# A minibinder against a peptidyl-prolyl cis-trans isomerase

The target was a peptidyl-prolyl cis-trans isomerase, an enzyme that speeds rotation about the peptide bond preceding proline. Its binding site combined an exposed strand edge with neighboring helices and loops.

Target sequence: MNVPWAITNTSDGKDADLDIDPAKTYHAIINTTMGEIEIELLAQIAPLTVNNFVFLSEEGFYDGVVFHRVIPEFMIQTGDPTGTGTGSAGYRFKDEFDKNTTFDRTGVLAMANSGPGTNGSQFFLTVESTPHLNYKHTIFGYIVNGQEIADAISIAPTEGANKPITEISINSITIKTE

Starting minibinder, 65 residues: MLRFIEVLEDDRVKLIFEDEKGELKEIYVSTIEEAEKVFEKYDVDEKAKRLVRMFVRTGELIASR

This is the structural model for those sequences.
Amino acid sequence: MNVPWAITNTSDGKDADLDIDPAKTYHAIINTTMGEIEIELLAQIAPLTVNNFVFLSEEGFYDGVVFHRVIPEFMIQTGDPTGTGTGSAGYRFKDEFDKNTTFDRTGVLAMANSGPGTNGSQFFLTVESTPHLNYKHTIFGYIVNGQEIADAISIAPTEGANKPITEISINSITIKTE
Amino acid sequence: MLRFIEVLEDDRVKLIFEDEKGELKEIYVSTIEEAEKVFEKYDVDEKAKRLVRMFVRTGELIASR
């Protein structure tokens, strides 16, 4: 397998539906060690990004992945299975910007990157309005429940490069289609 | 062996293969039919095939809008 995370528990025989329909409504329930965060996914705005997130979630790629960088009054970042912030997904894909979809509120789900067209697996959830990120990070969801969990994670004590001293991680991500 | 996948701004999916001599080859696919032909010719893991299919199908949908 050339994709580094391929040894996930999705090999338990579950065959995920990889063909999302952007006209359908998708939610994600992120079960963290500090509680659950529910997100409405913006499949019509960012279909490639949402499909990537759903694929990785249903493959168990994010299971056990830590929040490796949390910053009060800004965001919580995760989605790197190495836990370092420097892991590679083994692929990258283009940005999906929409002029009417901006960082003008809290609870925005967006892709971390290292410049244009470098989306892989890392994502973040905002705990503040962050308009300086507009059109630099693909927005693909909004928190609809559990903002207080994201807020609590953001203020966890950290060391070094904003890494929580007490590990905080994703237990699982469940995708709901409505 | 498939080494890297990139979804380009024009919605083509670039696949980078390394052959048994260590040479890299870039193959571009835009449709499921093209991707399946590549899978017939190159040894690709089943999870990687599903990922490539996901990217290609999403790109076809975006391009049809």
């Amino acid at each position: 397998m050339n994709v580094p995370w391929a040894i996930t528990n999705t090999s338990d025989g579950k065959d995920a539906d990889l063909d999302i329909d952007p006209a359908k409504t998708y939610h994600a329930i992120i079960n963290t060690t500090m509680g659950e965060i529910e997100i409405e996914l913006l499949a019509q705005i960012a279909p490639l990004t949402v499909n990537n997130f759903v694929f990785l979630s249903e493959e168990g790629f994010y299971d056990g992945v830590v929040f490796h960088r949390v910053i009060p009054e800004f965001m919580i970042q995760t989605g790197d299975p190495t836990g370092t912030g420097t892991g590679s997904a083994g692929y990258r894909f283009k940005d999906e910007f929409d002029k009417n979809t901006t960082f003008d509120r809290t609870g925005v789900l967006a892709m971390a990157n290292s410049g244009p067209g470098t989306n892989g697996s890392q994502f973040f959830l905002t705990v503040e309005s962050t308009p300086h990120l507009n059109y630099k990070h693909t927005i693909f969801g909004y928190i609809v429940n559990g903002q207080e969990i994201a807020d609590a994670i953001s203020i966890a004590p950290t060391e070094g490069a904003n890494k929580p001293i007490t590990e905080i991680s994703i237990n699982s991500i469940t995708i709901k289609t409505e | 062996m498939l080494r890297f996948i990139e979804v380009l701004e024009d919605d083509r999916v670039k696949l980078i293969f390394e052959d048994e001599k260590g040479e890299l080859k870039e193959i571009y696919v835009s449709t499921i039919e093209e991707a399946e032909k590549v899978f017939e010719k190159y040894d690709v893991d089943e999870k990687a095939k599903r990922l490539v299919r996901m990217f290609v199908r999403t790109g076809e949908l975006i391009a049809s809008r």

All effects on binding described here, like the structures behind them, were computed predictions rather than laboratory measurements. Each variant was made by mutating the running best, initially the starting minibinder.

## The first strand and the second helix

Predicted binding dropped sharply with p.Val7Asp. In the binder's first strand, Val7 had rested against target Leu48 and Phe93 while its backbone hydrogen-bonded to target Arg92 and Lys94. The variant could not be placed reliably, plausibly because burying a carboxylate against nonpolar side chains is costly.

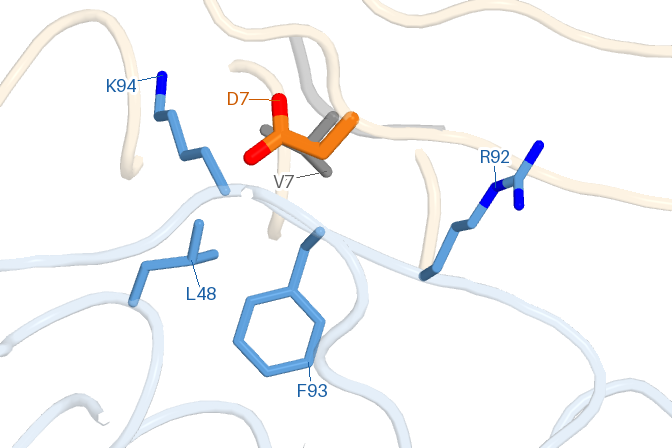
The p.Val7Asp site, with the old side chain gray, the new one orange, and target Leu48, Arg92, Phe93 and Lys94 blue. Each close-up shows one of several predicted models, with close polar atoms joined by dashes; the text goes by what most predictions agree on, which may be fewer bonds.

For p.Ile62Glu, the computed effect on binding was unfavorable. Ile62, late in the binder's second helix, had leaned on target Pro47. Glutamate gave up that contact and sat near target Glu96, suggesting that charge repulsion compounded the lost packing.

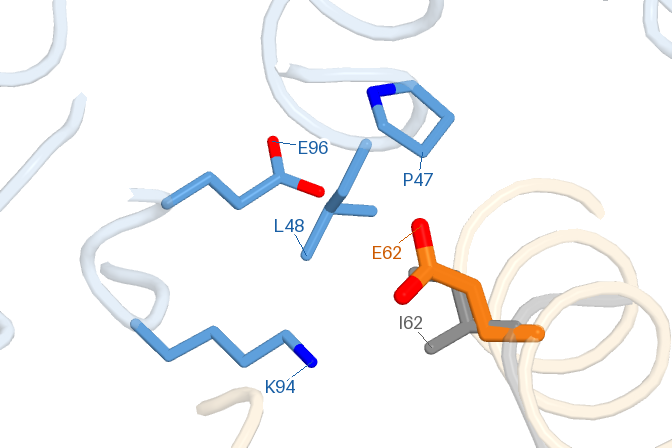
The p.Ile62Glu site beside target Pro47, Leu48 and Glu96.

The binder with p.Phe4Ile was expected to bind less avidly than the running best. Its first-strand Phe4 had lain across target Gly90, Tyr91 and Arg92. No dependable arrangement emerged with isoleucine, which perhaps could not cover this stretch as a flat ring did.

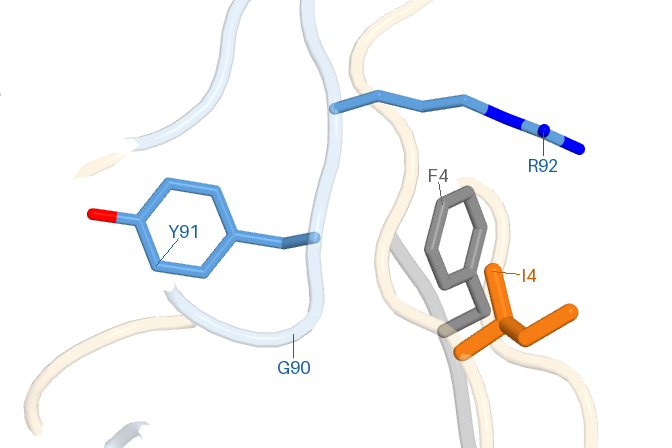
The p.Phe4Ile site with target Gly90, Tyr91 and Arg92.

When the binder carried p.Leu2Gln and p.Leu61Val, its modelled affinity fell. Neither leucine, in the first strand and second helix respectively, had touched the target consistently, and the variant's placement was uncertain. The contacts therefore left this loss unexplained.

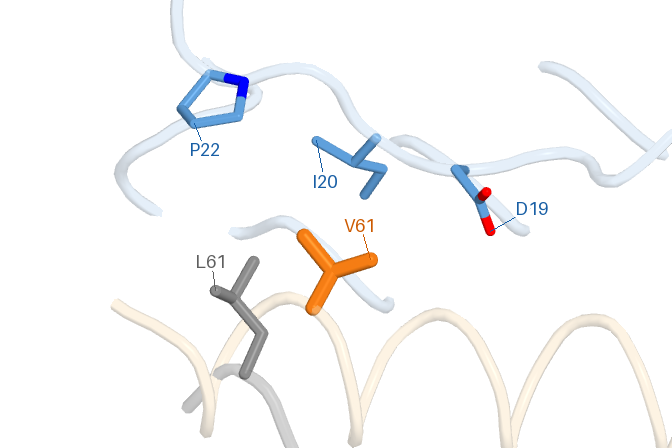
The p.Leu61Val site near target Asp19, Ile20 and Pro22.

With p.Leu51Phe, predicted binding declined. Leu51 of the binder's second helix had nestled against target Phe55 and Tyr91. The variant gave no trustworthy complex, so a rigid, bulkier ring may have fitted poorly even among aromatic neighbors.

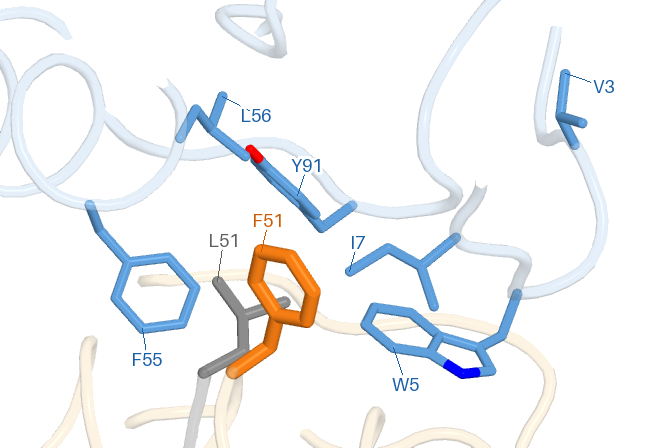
The p.Leu51Phe site among target Trp5, Phe55 and Tyr91.

The predicted effect of p.Phe55Ile on binding was strongly unfavorable. The binder's own Phe55, a helical turn further along, had reached target Leu48, Tyr91 and Phe93. Isoleucine left the binding mode unresolved and was probably too short to span that hydrophobic patch.

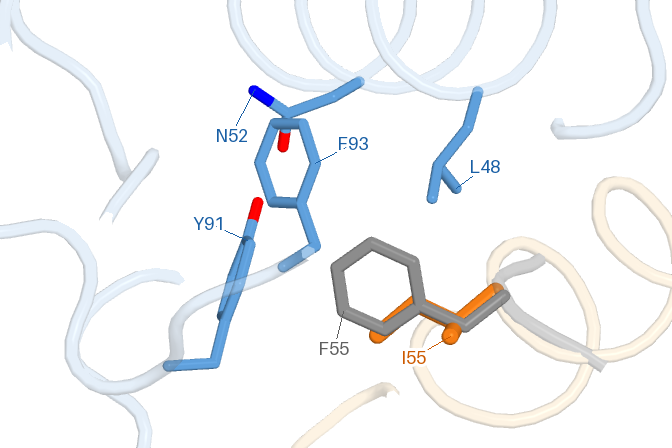
The binder's p.Phe55Ile site facing target Leu48, Tyr91 and Phe93.

A binder combining p.Leu51Phe and p.Thr58Leu was expected to hold the target less tightly than the running best. Besides altering binder Leu51 again, it lost helical Thr58, which had touched target Pro47 and Leu48 and hydrogen-bonded to target Asn51. Leucine lacks threonine's hydroxyl, but its role stayed unclear: no reliable complex emerged, and p.Leu51Phe had already been unfavorable alone.

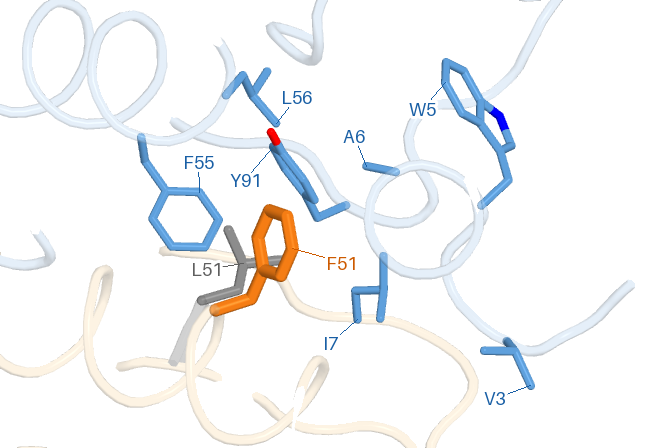
The p.Leu51Phe site in the double variant, with target Trp5, Phe55 and Tyr91.

## The second strand and the rim of the site

Once the binder carried p.Asp11Asn, its predicted affinity rose substantially. Asp11, in its second strand, had formed a salt bridge with target Lys94. Asparagine hydrogen-bonded to the same lysine, and the binder shifted on the target. A neutral amide may have been easier to accommodate near target Asp95 and Glu96, although the contacts alone did not explain so large a gain. This variant became the running best.

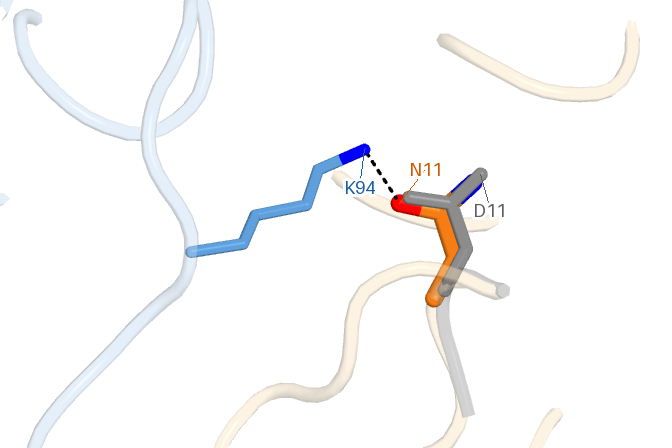
The p.Asp11Asn site with target Lys94.

Given p.Ile5Trp and p.Arg50Tyr, computed binding dropped steeply. Binder Ile5 had paired its strand backbone with target Gly90 and Arg92 and touched target Tyr91. In the helix, binder Arg50 had rested on target Phe55 and formed a salt bridge with target Glu59. The variant had no convincing placement; crowding by tryptophan, loss of the positive charge, or both could have been responsible.

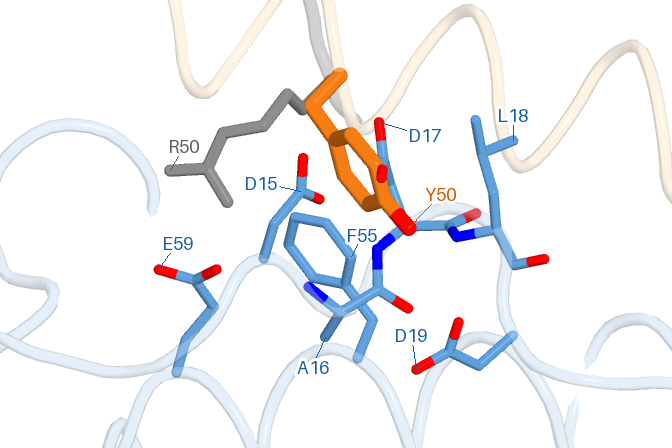
The p.Arg50Tyr site, overlaid on the earlier design's pose, near target Asp15, Phe55 and Glu59.

For p.Asp45Pro together with p.Leu61Tyr, the predicted effect on binding was favorable. Neither original residue had made a lasting target contact. Binder Pro45, in the loop before the second helix, now met target Trp5, while binder Tyr61 lay against target Pro22 and Pro47. The binder shifted, its Ile5 and Ala48 also reaching target Trp5 and its Lys47 hydrogen-bonding to the backbone of target Ile7. Proline rings often stack well against aromatic rings, which may have helped at both ends of the helix, though neither mutation was tested alone. Both joined p.Asp11Asn in the running best.

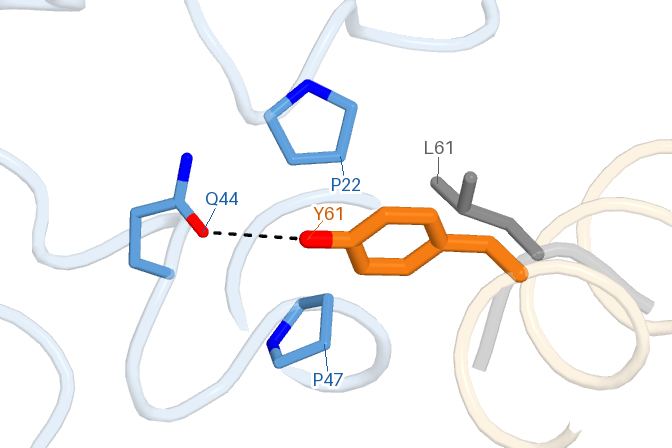
The p.Leu61Tyr site with target Pro22, Gln44 and Pro47.

## The paired strands and their neighbors

The binder with p.Ile5Lys and p.Lys47Arg was expected to bind far less avidly than the running best. Its Ile5 had packed against target Trp5 and Tyr91, while its Lys47 had engaged target Trp5, Ile7 and, through a salt bridge, Glu59. The variant's position was uncertain. A charge in the hydrophobic setting of binder position 5 offered a likely cause, but arginine could also have contributed.

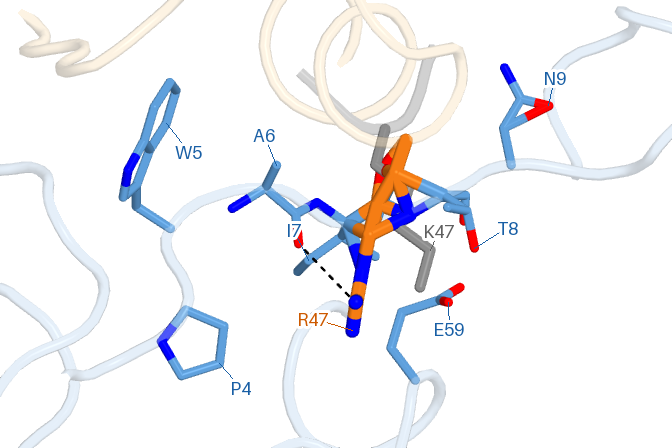
The p.Lys47Arg site near target Trp5, Ile7 and Glu59.

When the first strand carried p.Glu6Asp and p.Leu8Arg, modelled affinity fell markedly. Binder Glu6 had lain along target Arg92 in a salt bridge, whereas binder Leu8 had only grazed target Lys94. No dependable complex was obtained. Aspartate may have been too short for the same pairing, and arginine may have been repelled by the lysine.

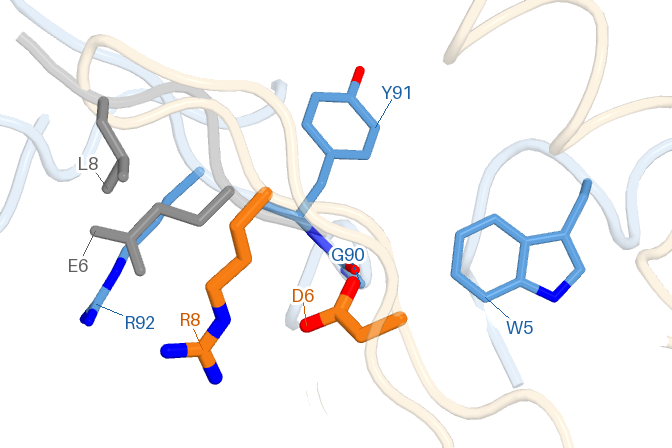
The p.Glu6Asp and p.Leu8Arg sites, overlaid on the earlier design's pose, with target Trp5, Tyr91 and Arg92.

With p.Ile5Val and p.Ile62Val, predicted binding dropped sharply. Binder Val5 kept the backbone pairing and the contact with target Trp5 but no longer reached target Tyr91. Binder Val62 still touched target Pro47, while binder Phe55 lost target Leu48. Each mutation removed just one carbon, suggesting that intact strand pairing could not make up for looser side-chain packing.

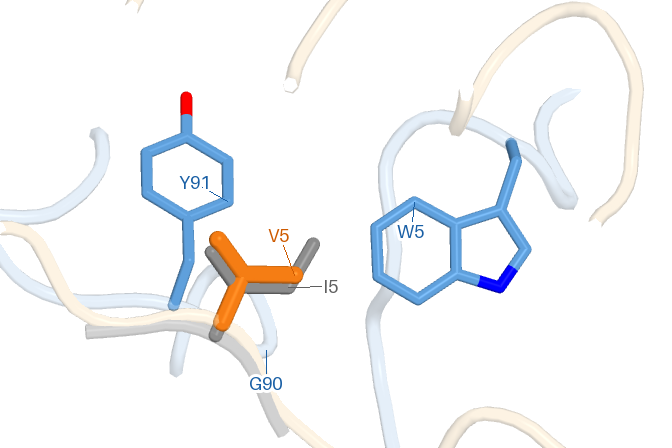
The p.Ile5Val site with target Trp5, Gly90 and Tyr91.

## The face of the second helix

The computed effect of p.Thr58Gly on binding was strongly unfavorable. Glycine merely brushed target Leu48, giving up threonine's contact with target Pro47 and its hydrogen bond to target Asn51. Binder Val7 and Phe55 also lost target Leu48, and binder Lys47 lost target Ile7. New contacts from binder Glu9 to target Lys94 and binder Ile62 to target Leu48 did not compensate. Glycine probably left a cavity and may have loosened the helix.

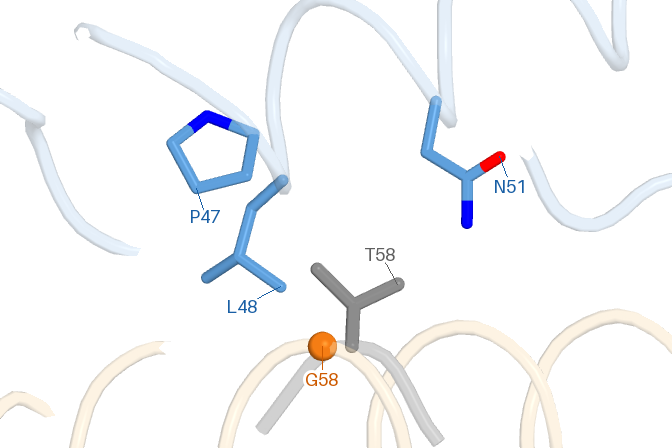
The p.Thr58Gly site facing target Pro47, Leu48 and Asn51.

The binder with p.Ala48Leu and p.Ile62Leu was expected to bind about as avidly as the running best. Its Leu62 preserved the contact with target Pro47, consistent with a need for a nonpolar side chain of that size. Binder positions 45, 47 and 48 all stopped packing against target Trp5, and the contacts did not explain why this cost so little. Neither mutation was carried forward.

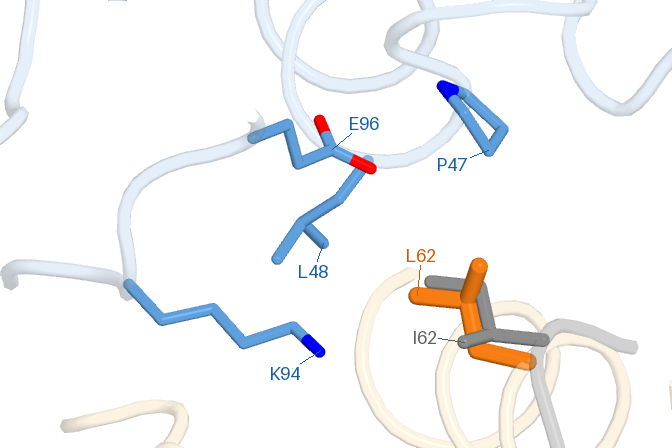
The p.Ile62Leu site, with the old binder overlaid on the new pose, beside target Pro47 and Leu48.

When the binder carried p.Tyr61Arg, its predicted affinity fell. Arginine stayed against target Pro22 and gained a salt bridge with target Asp19, but lacked tyrosine's contact with target Pro47. Binder Pro45 and Leu51 also lost target Trp5, and binder Lys47 lost its hydrogen bond to target Ile7. The new charge pair apparently counted for less than the contacts surrendered.

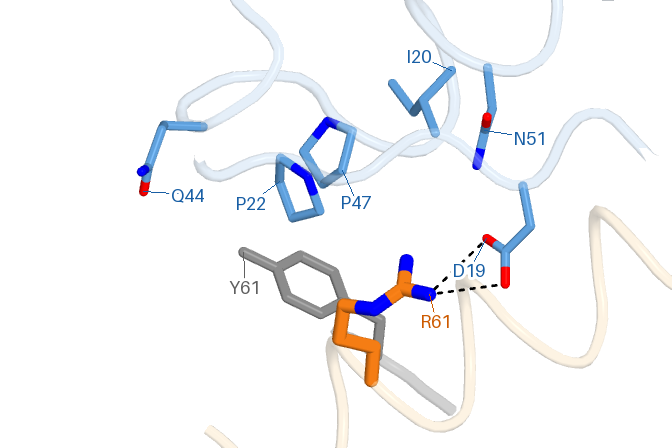
The p.Tyr61Arg site with target Asp19, Pro22 and Pro47.

## The interface as a whole

The best design overall carried p.Asp11Asn, p.Asp45Pro and p.Leu61Tyr. Its interface was modelled with confidence, and it was predicted to bind far better than the start.

Final sequence: MLRFIEVLEDNRVKLIFEDEKGELKEIYVSTIEEAEKVFEKYDVPEKAKRLVRMFVRTGEYIASR

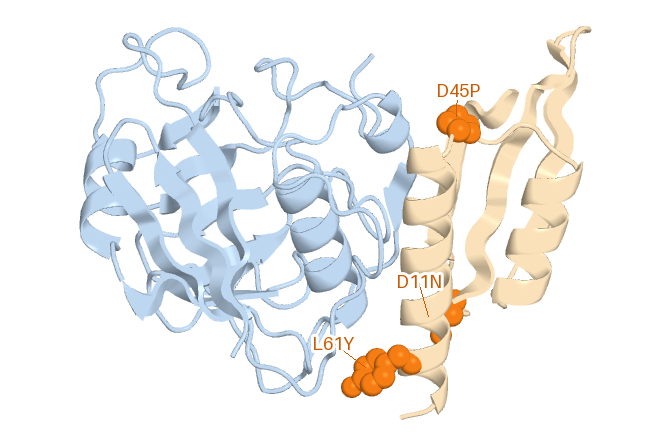
The final complex, with the target pale blue, the binder pale orange, and side chains that differ from the start as orange spheres.

The predictions favored a binder strand paired with target Gly90 through Lys94, presenting an aromatic Phe4, hydrophobic Ile5 and Val7, and an acidic Glu6 that reached target Arg92. Along the binder's helix, they favored leucine at 51, phenylalanine at 55, a threonine at 58 that both packed and hydrogen-bonded, and isoleucine or perhaps leucine at 62. At the binder's rim, they preferred neutral Asn11 and, as a pair, the rings of Pro45 and Tyr61.

They argued against acidic residues at binder positions 7 and 62, smaller side chains at 4, 55 and 58, phenylalanine at 51 and arginine at 61. Every variant that replaced binder Ile5 also fared much worse, though always alongside another mutation.